The target was a flavin reductase from Micromonospora.

Target sequence: MPRPHPGSTHVYSRPAWRCRTCGAPWPCQPAKLRLLGEYKKDRLALSMYLGTLLDVAVSEVPADSGENLLERFVSWARPPRRPRY

Starting nanobody, numbered sequentially along the chain: QVQLVESGGGLVQPGGSLRLSCAASGFTFSSHPMTWVRQAPGKGPEWIAVIYSTGSTERTDSTKGRFTISRDNAKNTLYLQMTSLKPEDTALYYCAKYTLGEDNEIKEYRGPGTQVTVSS

Folding the sequences together gives this model.
Amino acid sequence: MPRPHPGSTHVYSRPAWRCRTCGAPWPCQPAKLRLLGEYKKDRLALSMYLGTLLDVAVSEVPADSGENLLERFVSWARPPRRPRY
Amino acid sequence: QVQLVESGGGLVQPGGSLRLSCAASGFTFSSHPMTWVRQAPGKGPEWIAVIYSTGSTERTDSTKGRFTISRDNAKNTLYLQMTSLKPEDTALYYCAKYTLGEDNEIKEYRGPGTQVTVSS
């Protein structure tokens, strides 16, 4: 399983799923940018990692809508249907 | 106790097709992302595709769109449709579910796998 760099900042806390650096709900914008950079164009690896976190967050986050958690944890990383330049 | 059991592998000629199945139990299959992985002898694992509870998927570019992941939540079954098979697709194929342990290390639940052999 490809995973992000272990020493990164803006990592999540559990079970709150807030950023340990800035306190925002994770993923915060800096975490999103870091993950996009670490995975670059490897969409599958990023999707697998975010899916792993979603799998855990479903049982830990008090919100009970899986669609909202899918959007929060995964959907932000999907490229547009047509690639940008 | 998560259980995953793959089936549908076998010996096929180049250009052939196979449909792999993964029977899941011990967790709420319909609410969890699922993954197909392959491992050829002497090589590291290669992740093929992931499918989310909504049916959305991502897949590796390395198979050039020849493999399609799908799920049937009513049957607790994950599928991999493989077409235009090539000798380089020869590997053990297994389905997997990933999570984090209490120590935040990635934990893999996988089946024993089903062998796919594409003979030239």

Every structure and every effect on binding described here was predicted by computation, not measured.

## Trial 1: H32Y and R59L

When introduced into the starting binder, which was the first reference, H32Y and R59L were predicted to impair binding severely. In CDR1, H32 had rested against target D55 and hydrogen-bonded to it, while R59 in CDR2 had only grazed target L44. The variant could not be placed reliably on the target, so its contacts were unknown and neither substitution could be singled out. Both were dropped.

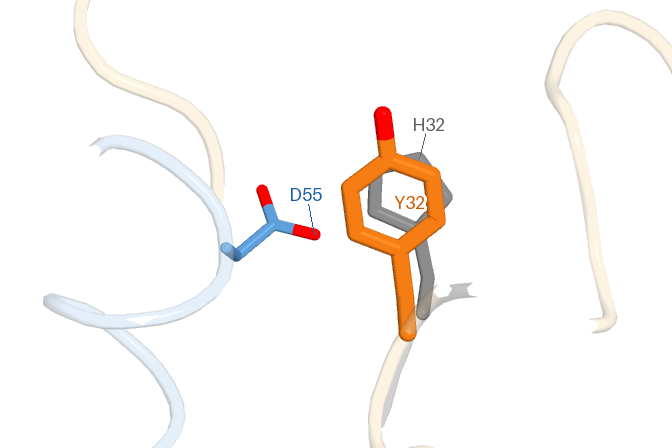
H32Y near target D55, with the variant laid onto the reference pose, the old side chain gray, the new one orange and the target blue. Only one of the repeated predictions is pictured each time, with dashes for its possible hydrogen bonds; the text follows the consensus of the predictions, so the two can differ.

## Trial 2: Y52W and G101E

In the variant with Y52W and G101E, the modelled interaction was weakened. Tryptophan kept the tyrosine's contacts with target L70 and V74 and lay against target S47 and G51, but lost the hydrogen bond to the S47 backbone. In CDR3, E101 retained glycine's backbone hydrogen bond to target R14 without adding a salt bridge. Extra bulk or lost glycine flexibility may have been costly. The reference was unchanged.

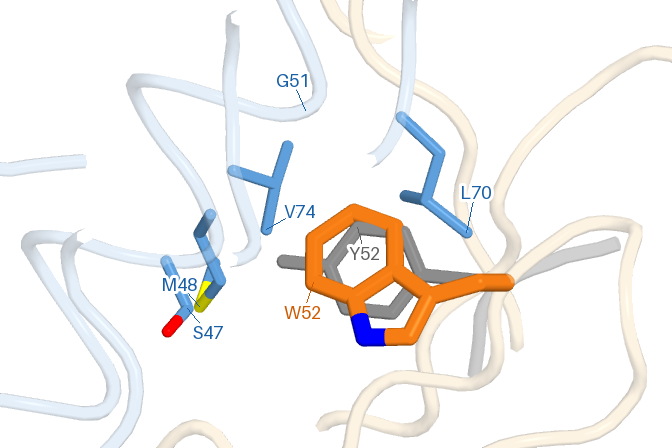
Y52W beside target S47, M48, G51, L70 and V74.

## Trial 3: H32R and P33M

What H32R and P33M did to predicted binding was strengthen it. R32 stayed against target D55, though without histidine's hydrogen bond. M33 kept proline's contact with target G51, reached target M48 and formed a backbone hydrogen bond to D55. Replacing proline frees a backbone NH, which together with the added nonpolar contact may have outweighed losses such as binder K97's salt bridge to D55. This variant became the reference.

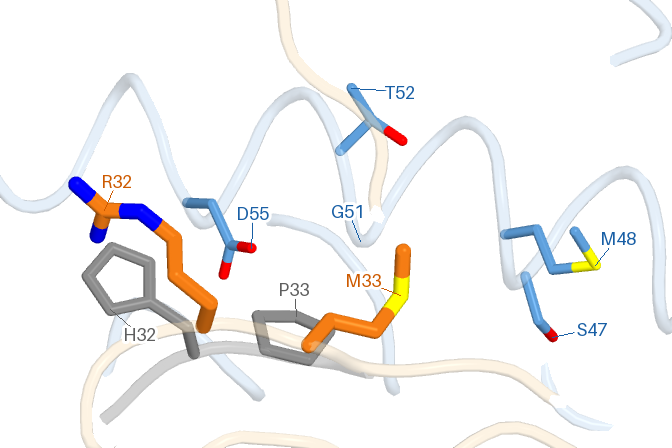
P33M and H32R with target M48, G51, T52 and D55.

## Trial 4: Y52F and N104D

As far as computed binding went, Y52F with N104D was beneficial. F52 covered target L70 and V74 just as tyrosine had, and the hydroxyl it gave up no longer had a hydrogen bond to the target. In CDR3, D104 turned asparagine's hydrogen bond with target R14 into a salt bridge and added a hydrogen bond to target Y12. Either substitution could have supplied the gain, and both were carried forward.

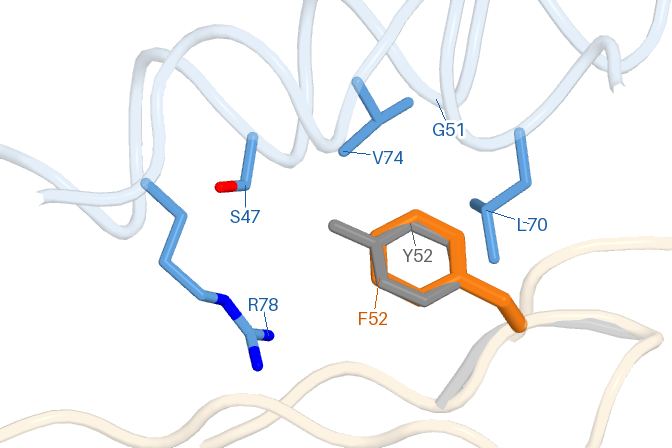
Y52F among target S47, G51, L70, V74 and R78.

## Trial 5: D104K and I106N

Predicted binding after D104K and I106N was about the same. Lysine gave up the aspartate's bonds to target Y12 and R14 and found no lasting partner. N106 still touched target M1 but lost isoleucine's contact with target Y49. The contacts did not explain why these losses cost so little, although the result suggested that the salt bridge was dispensable. The reference was retained.

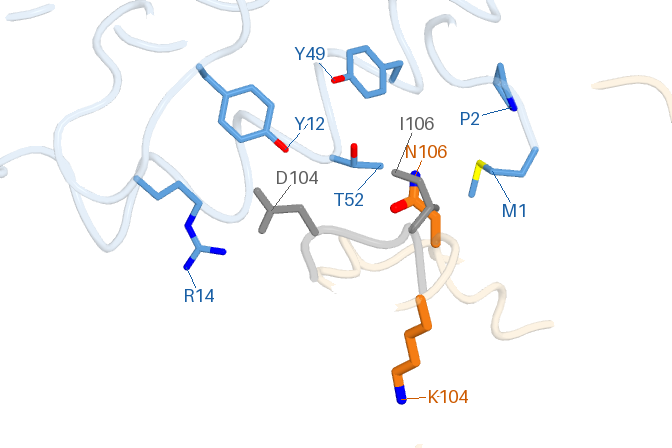
I106N and D104K with target M1, Y12, R14 and Y49.

## Trial 6: R32H and L100E

When introduced into the reference, R32H and L100E impaired modelled binding. L100 had nestled against target L53 and V56, whereas glutamate left that nonpolar patch and hydrogen-bonded to target Y12. Binder D104 lost its salt bridge, and H32 only brushed target D55. Putting a charge in place of a hydrophobic contact was a plausible cause, though R32H may have contributed. Neither was kept.

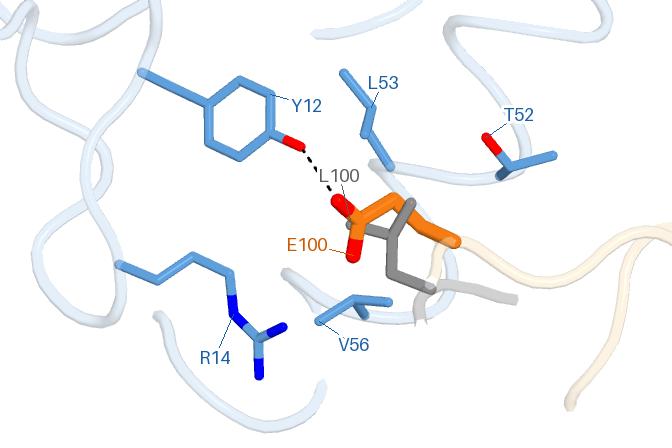
L100E with target Y12, R14, T52, L53 and V56.

## Trial 7: R32H and M33A

In the variant with R32H and M33A, the predicted interaction was weakened. Histidine lay against target D55 as arginine had. Alanine preserved the backbone hydrogen bond to D55 but no longer reached target M48 or G51. This suggested that a free backbone NH at binder position 33 was not enough and that the methionine side chain also mattered. The reference stood.

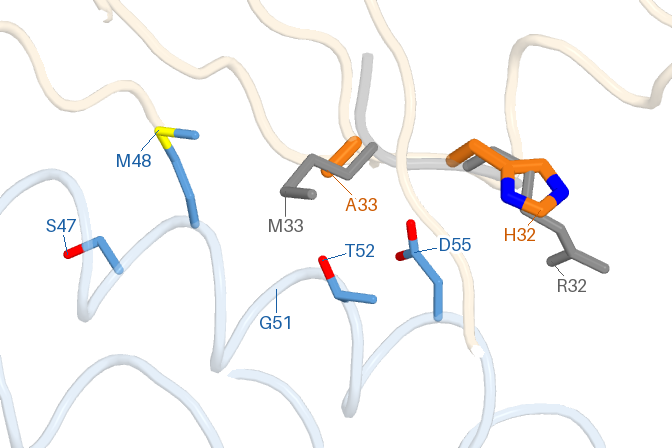
M33A and R32H near target M48, G51, T52 and D55.

## Trial 8: S31T and D104N

What S31T and D104N did to computed binding was leave it about as it was. Threonine, like serine, only skimmed target D55. N104 stayed against target Y12 without hydrogen-bonding to it, and held target R14 by a hydrogen bond instead of a salt bridge. Again the charge seemed unnecessary, which hinted that Y52F had mattered in trial 4. The variant was not adopted.

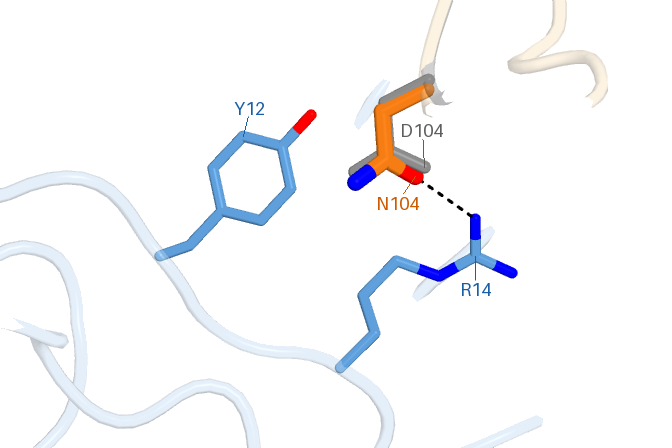
D104N beside target Y12 and R14.

## Trial 9: S31H and T99H

As far as predicted binding went, S31H with T99H was roughly neutral. Binder position 31 remained at the fringe of target D55. T99 had made glancing contact with target T52 and V56, and H99 kept only the light touch on T52. Elsewhere, new contacts with target R78 accompanied the loss of binder D104's salt bridge. Both substituted positions appeared peripheral, and the reference stayed.

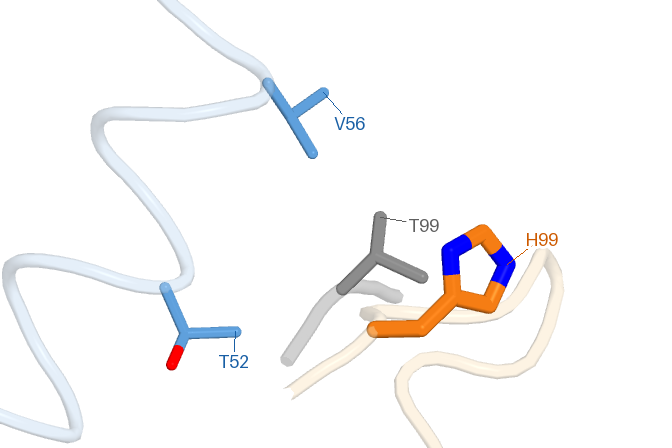
T99H beside target T52 and V56.

## Trial 10: M33N and D104W

Modelled binding after M33N and D104W was much weaker. Asparagine added hydrogen bonds to target D55 and the backbone of target G51, but abandoned target M48. W104 leaned on target Y12 without the aspartate's polar bonds. Polar groups must shed water to bind, so the new hydrogen bonds may have been poor compensation for methionine's nonpolar contact. The bulky tryptophan could also have been responsible, and both were discarded.

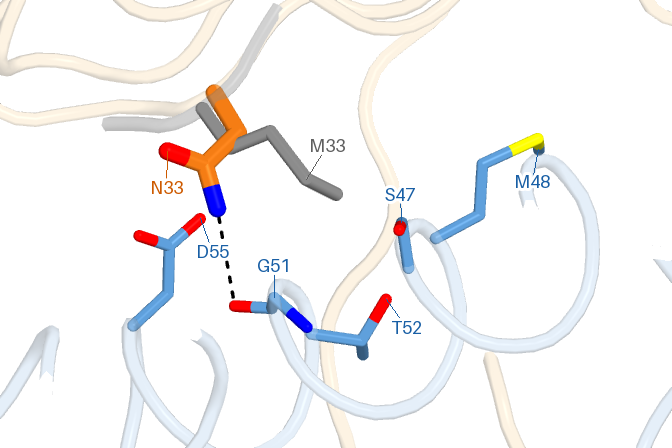
M33N with target S47, M48, G51, T52 and D55.

## Trial 11: T54N and S56N

When introduced into CDR2, T54N and S56N improved predicted binding. N54 maintained threonine's contact with target L70. S56 had scarcely reached target L70 and R78, whereas the longer N56 settled against R78. Binder F52 and E58 also came to rest against target S47, although E58 lost its hydrogen bond there. A closer fit along this loop was a likely explanation, and the variant became the reference.

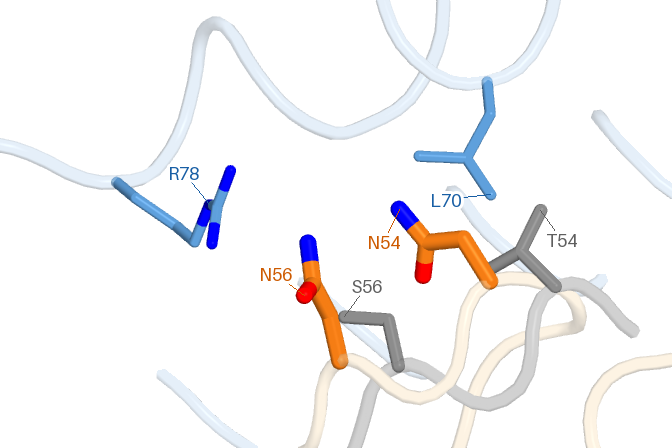
T54N and S56N beside target L70 and R78.

## Trial 12: R32H and M33D

In the variant with R32H and M33D, the computed interaction was greatly weakened. H32 formed a hydrogen bond to target D55, but D33 lost both the backbone bond to that residue and the contact with target M48, retaining only target G51. A carboxylate near both a nonpolar surface and the acidic D55 was probably a poor match. The reference was kept.

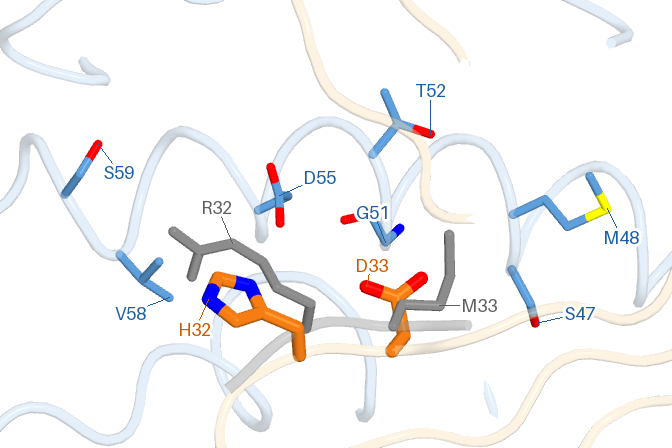
M33D and R32H with target M48, G51, D55 and V58.

## Trial 13: M33Y and T99N

What M33Y and T99N did to modelled binding was weaken it. Tyrosine touched target M48, G51 and T52 and hydrogen-bonded to T52 and the M48 backbone, while N99 remained marginal. However, the backbone bond to target D55 disappeared, as did binder Y98's contact with T52. The rigid ring may have gained its contacts at the expense of the surrounding fit. Neither substitution was retained.

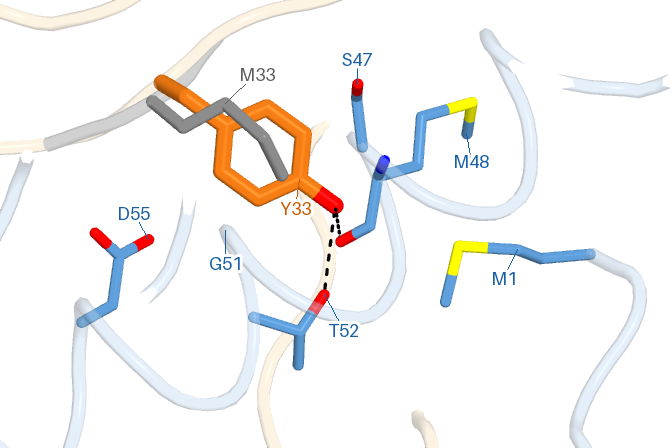
M33Y among target M1, M48, G51, T52 and D55.

## Trial 14: Y98W and D104W

As far as predicted binding went, Y98W with D104W was highly detrimental. W98 kept target M48 and T52 but exchanged target M1 for P2 and Y49. W104 lay against target P4 and Y12, forfeiting the aspartate's bonds to target R3, Y12 and R14. Since lysine had been tolerated at 104 without such bonds, bulk at either binder position seemed a likelier cause than lost polar contacts alone. The reference stood.

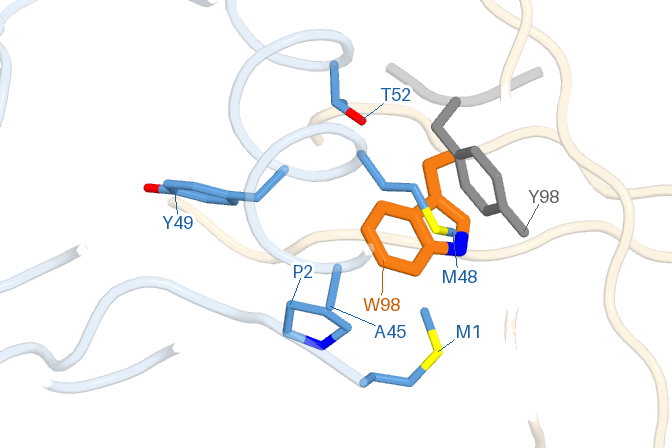
Y98W with target M1, P2, M48, Y49 and T52.

## Trial 15: R59Q and L100W

Computed binding after R59Q and L100W was much weaker. Glutamine, like arginine, hardly met target L44. W100 kept target L53 and V56, lost target Y12, and added target R3, Y49 and T52, with hydrogen bonds to T52. Meanwhile binder M33 lost its backbone bond to target D55, and binder D104 its salt bridge. The large ring may have pushed other residues out of position, and the variant was set aside.

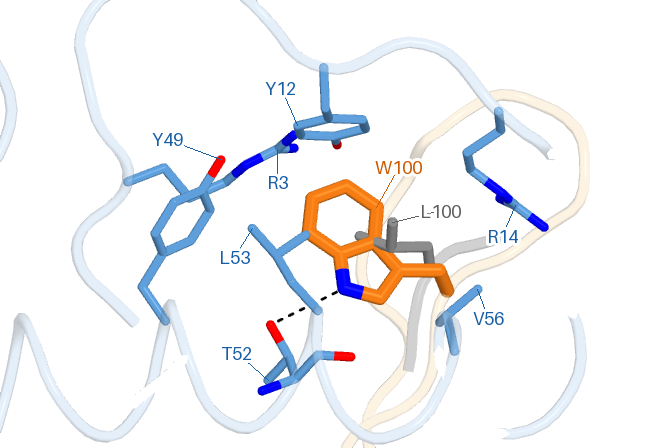
L100W among target R3, Y12, Y49, T52, L53 and V56.

## Trial 16: M33I and V50I

When introduced together, M33I and V50I impaired predicted binding. I33 retained methionine's contacts and also pressed against target D55, while I50 added target S47 to valine's contacts with target L44 and M48. Binder F52 and E58, however, no longer rested against S47. Crowding was possible, but the contacts gave no clear explanation. The reference was unchanged.

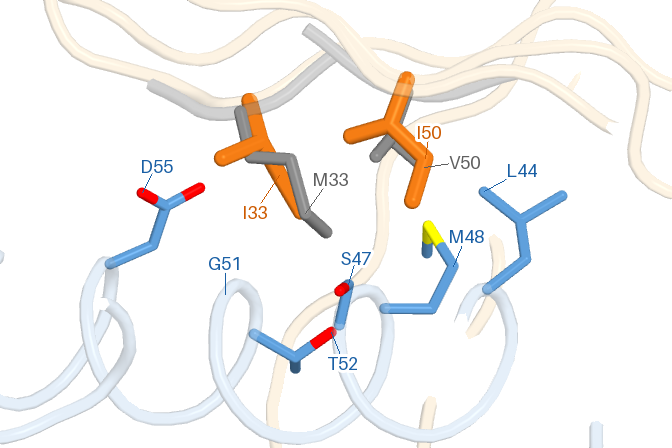
M33I and V50I with target L44, S47, M48, G51 and D55.

## The final design and its lessons

The overall best design came from trial 11. It carried H32R, P33M, Y52F, T54N, S56N and N104D, had a confidently modelled interface, and was predicted to bind far better than the starting nanobody.

Final sequence: QVQLVESGGGLVQPGGSLRLSCAASGFTFSSRMMTWVRQAPGKGPEWIAVIFSNGNTERTDSTKGRFTISRDNAKNTLYLQMTSLKPEDTALYYCAKYTLGEDDEIKEYRGPGTQVTVSS

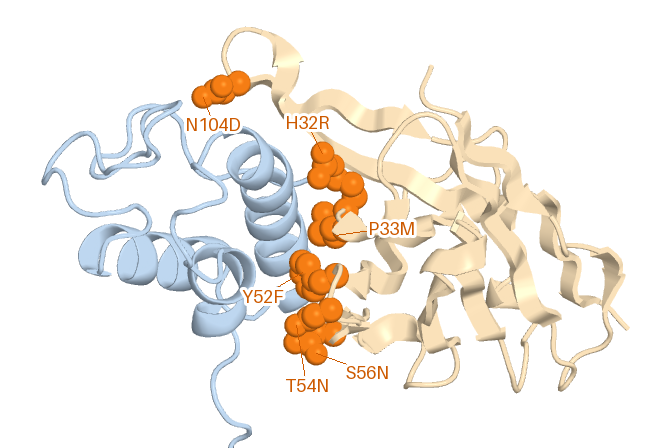
The final complex, with the target pale blue, the binder pale orange and the side chains that differ from the start as orange spheres.

Because substitutions came in pairs, preferences at single positions remained inferences. The predictions favored a largely nonpolar core with closely matched side chains: a flexible methionine at 33 against target M48 and G51, with its backbone bonded to target D55; phenylalanine at 52 over target L70 and V74; and leucine at 100 against target Y12, L53 and V56. Binder W47, V50 and Y98 completed the cover of target M48.

Around that core, they favored arginine at 32 beside target D55, and asparagines at 54 and 56 by target L70 and R78. Aspartate at 104 suited target Y12 and R14, although asparagine and lysine were tolerated, as were some substitutions at binder positions 31, 99 and 106.

The predictions disfavored variants with acidic residues at 33 or 100, with any tested replacement for M33, or with tryptophan at 52, 98, 100 or 104, even when the larger side chain touched more of the target.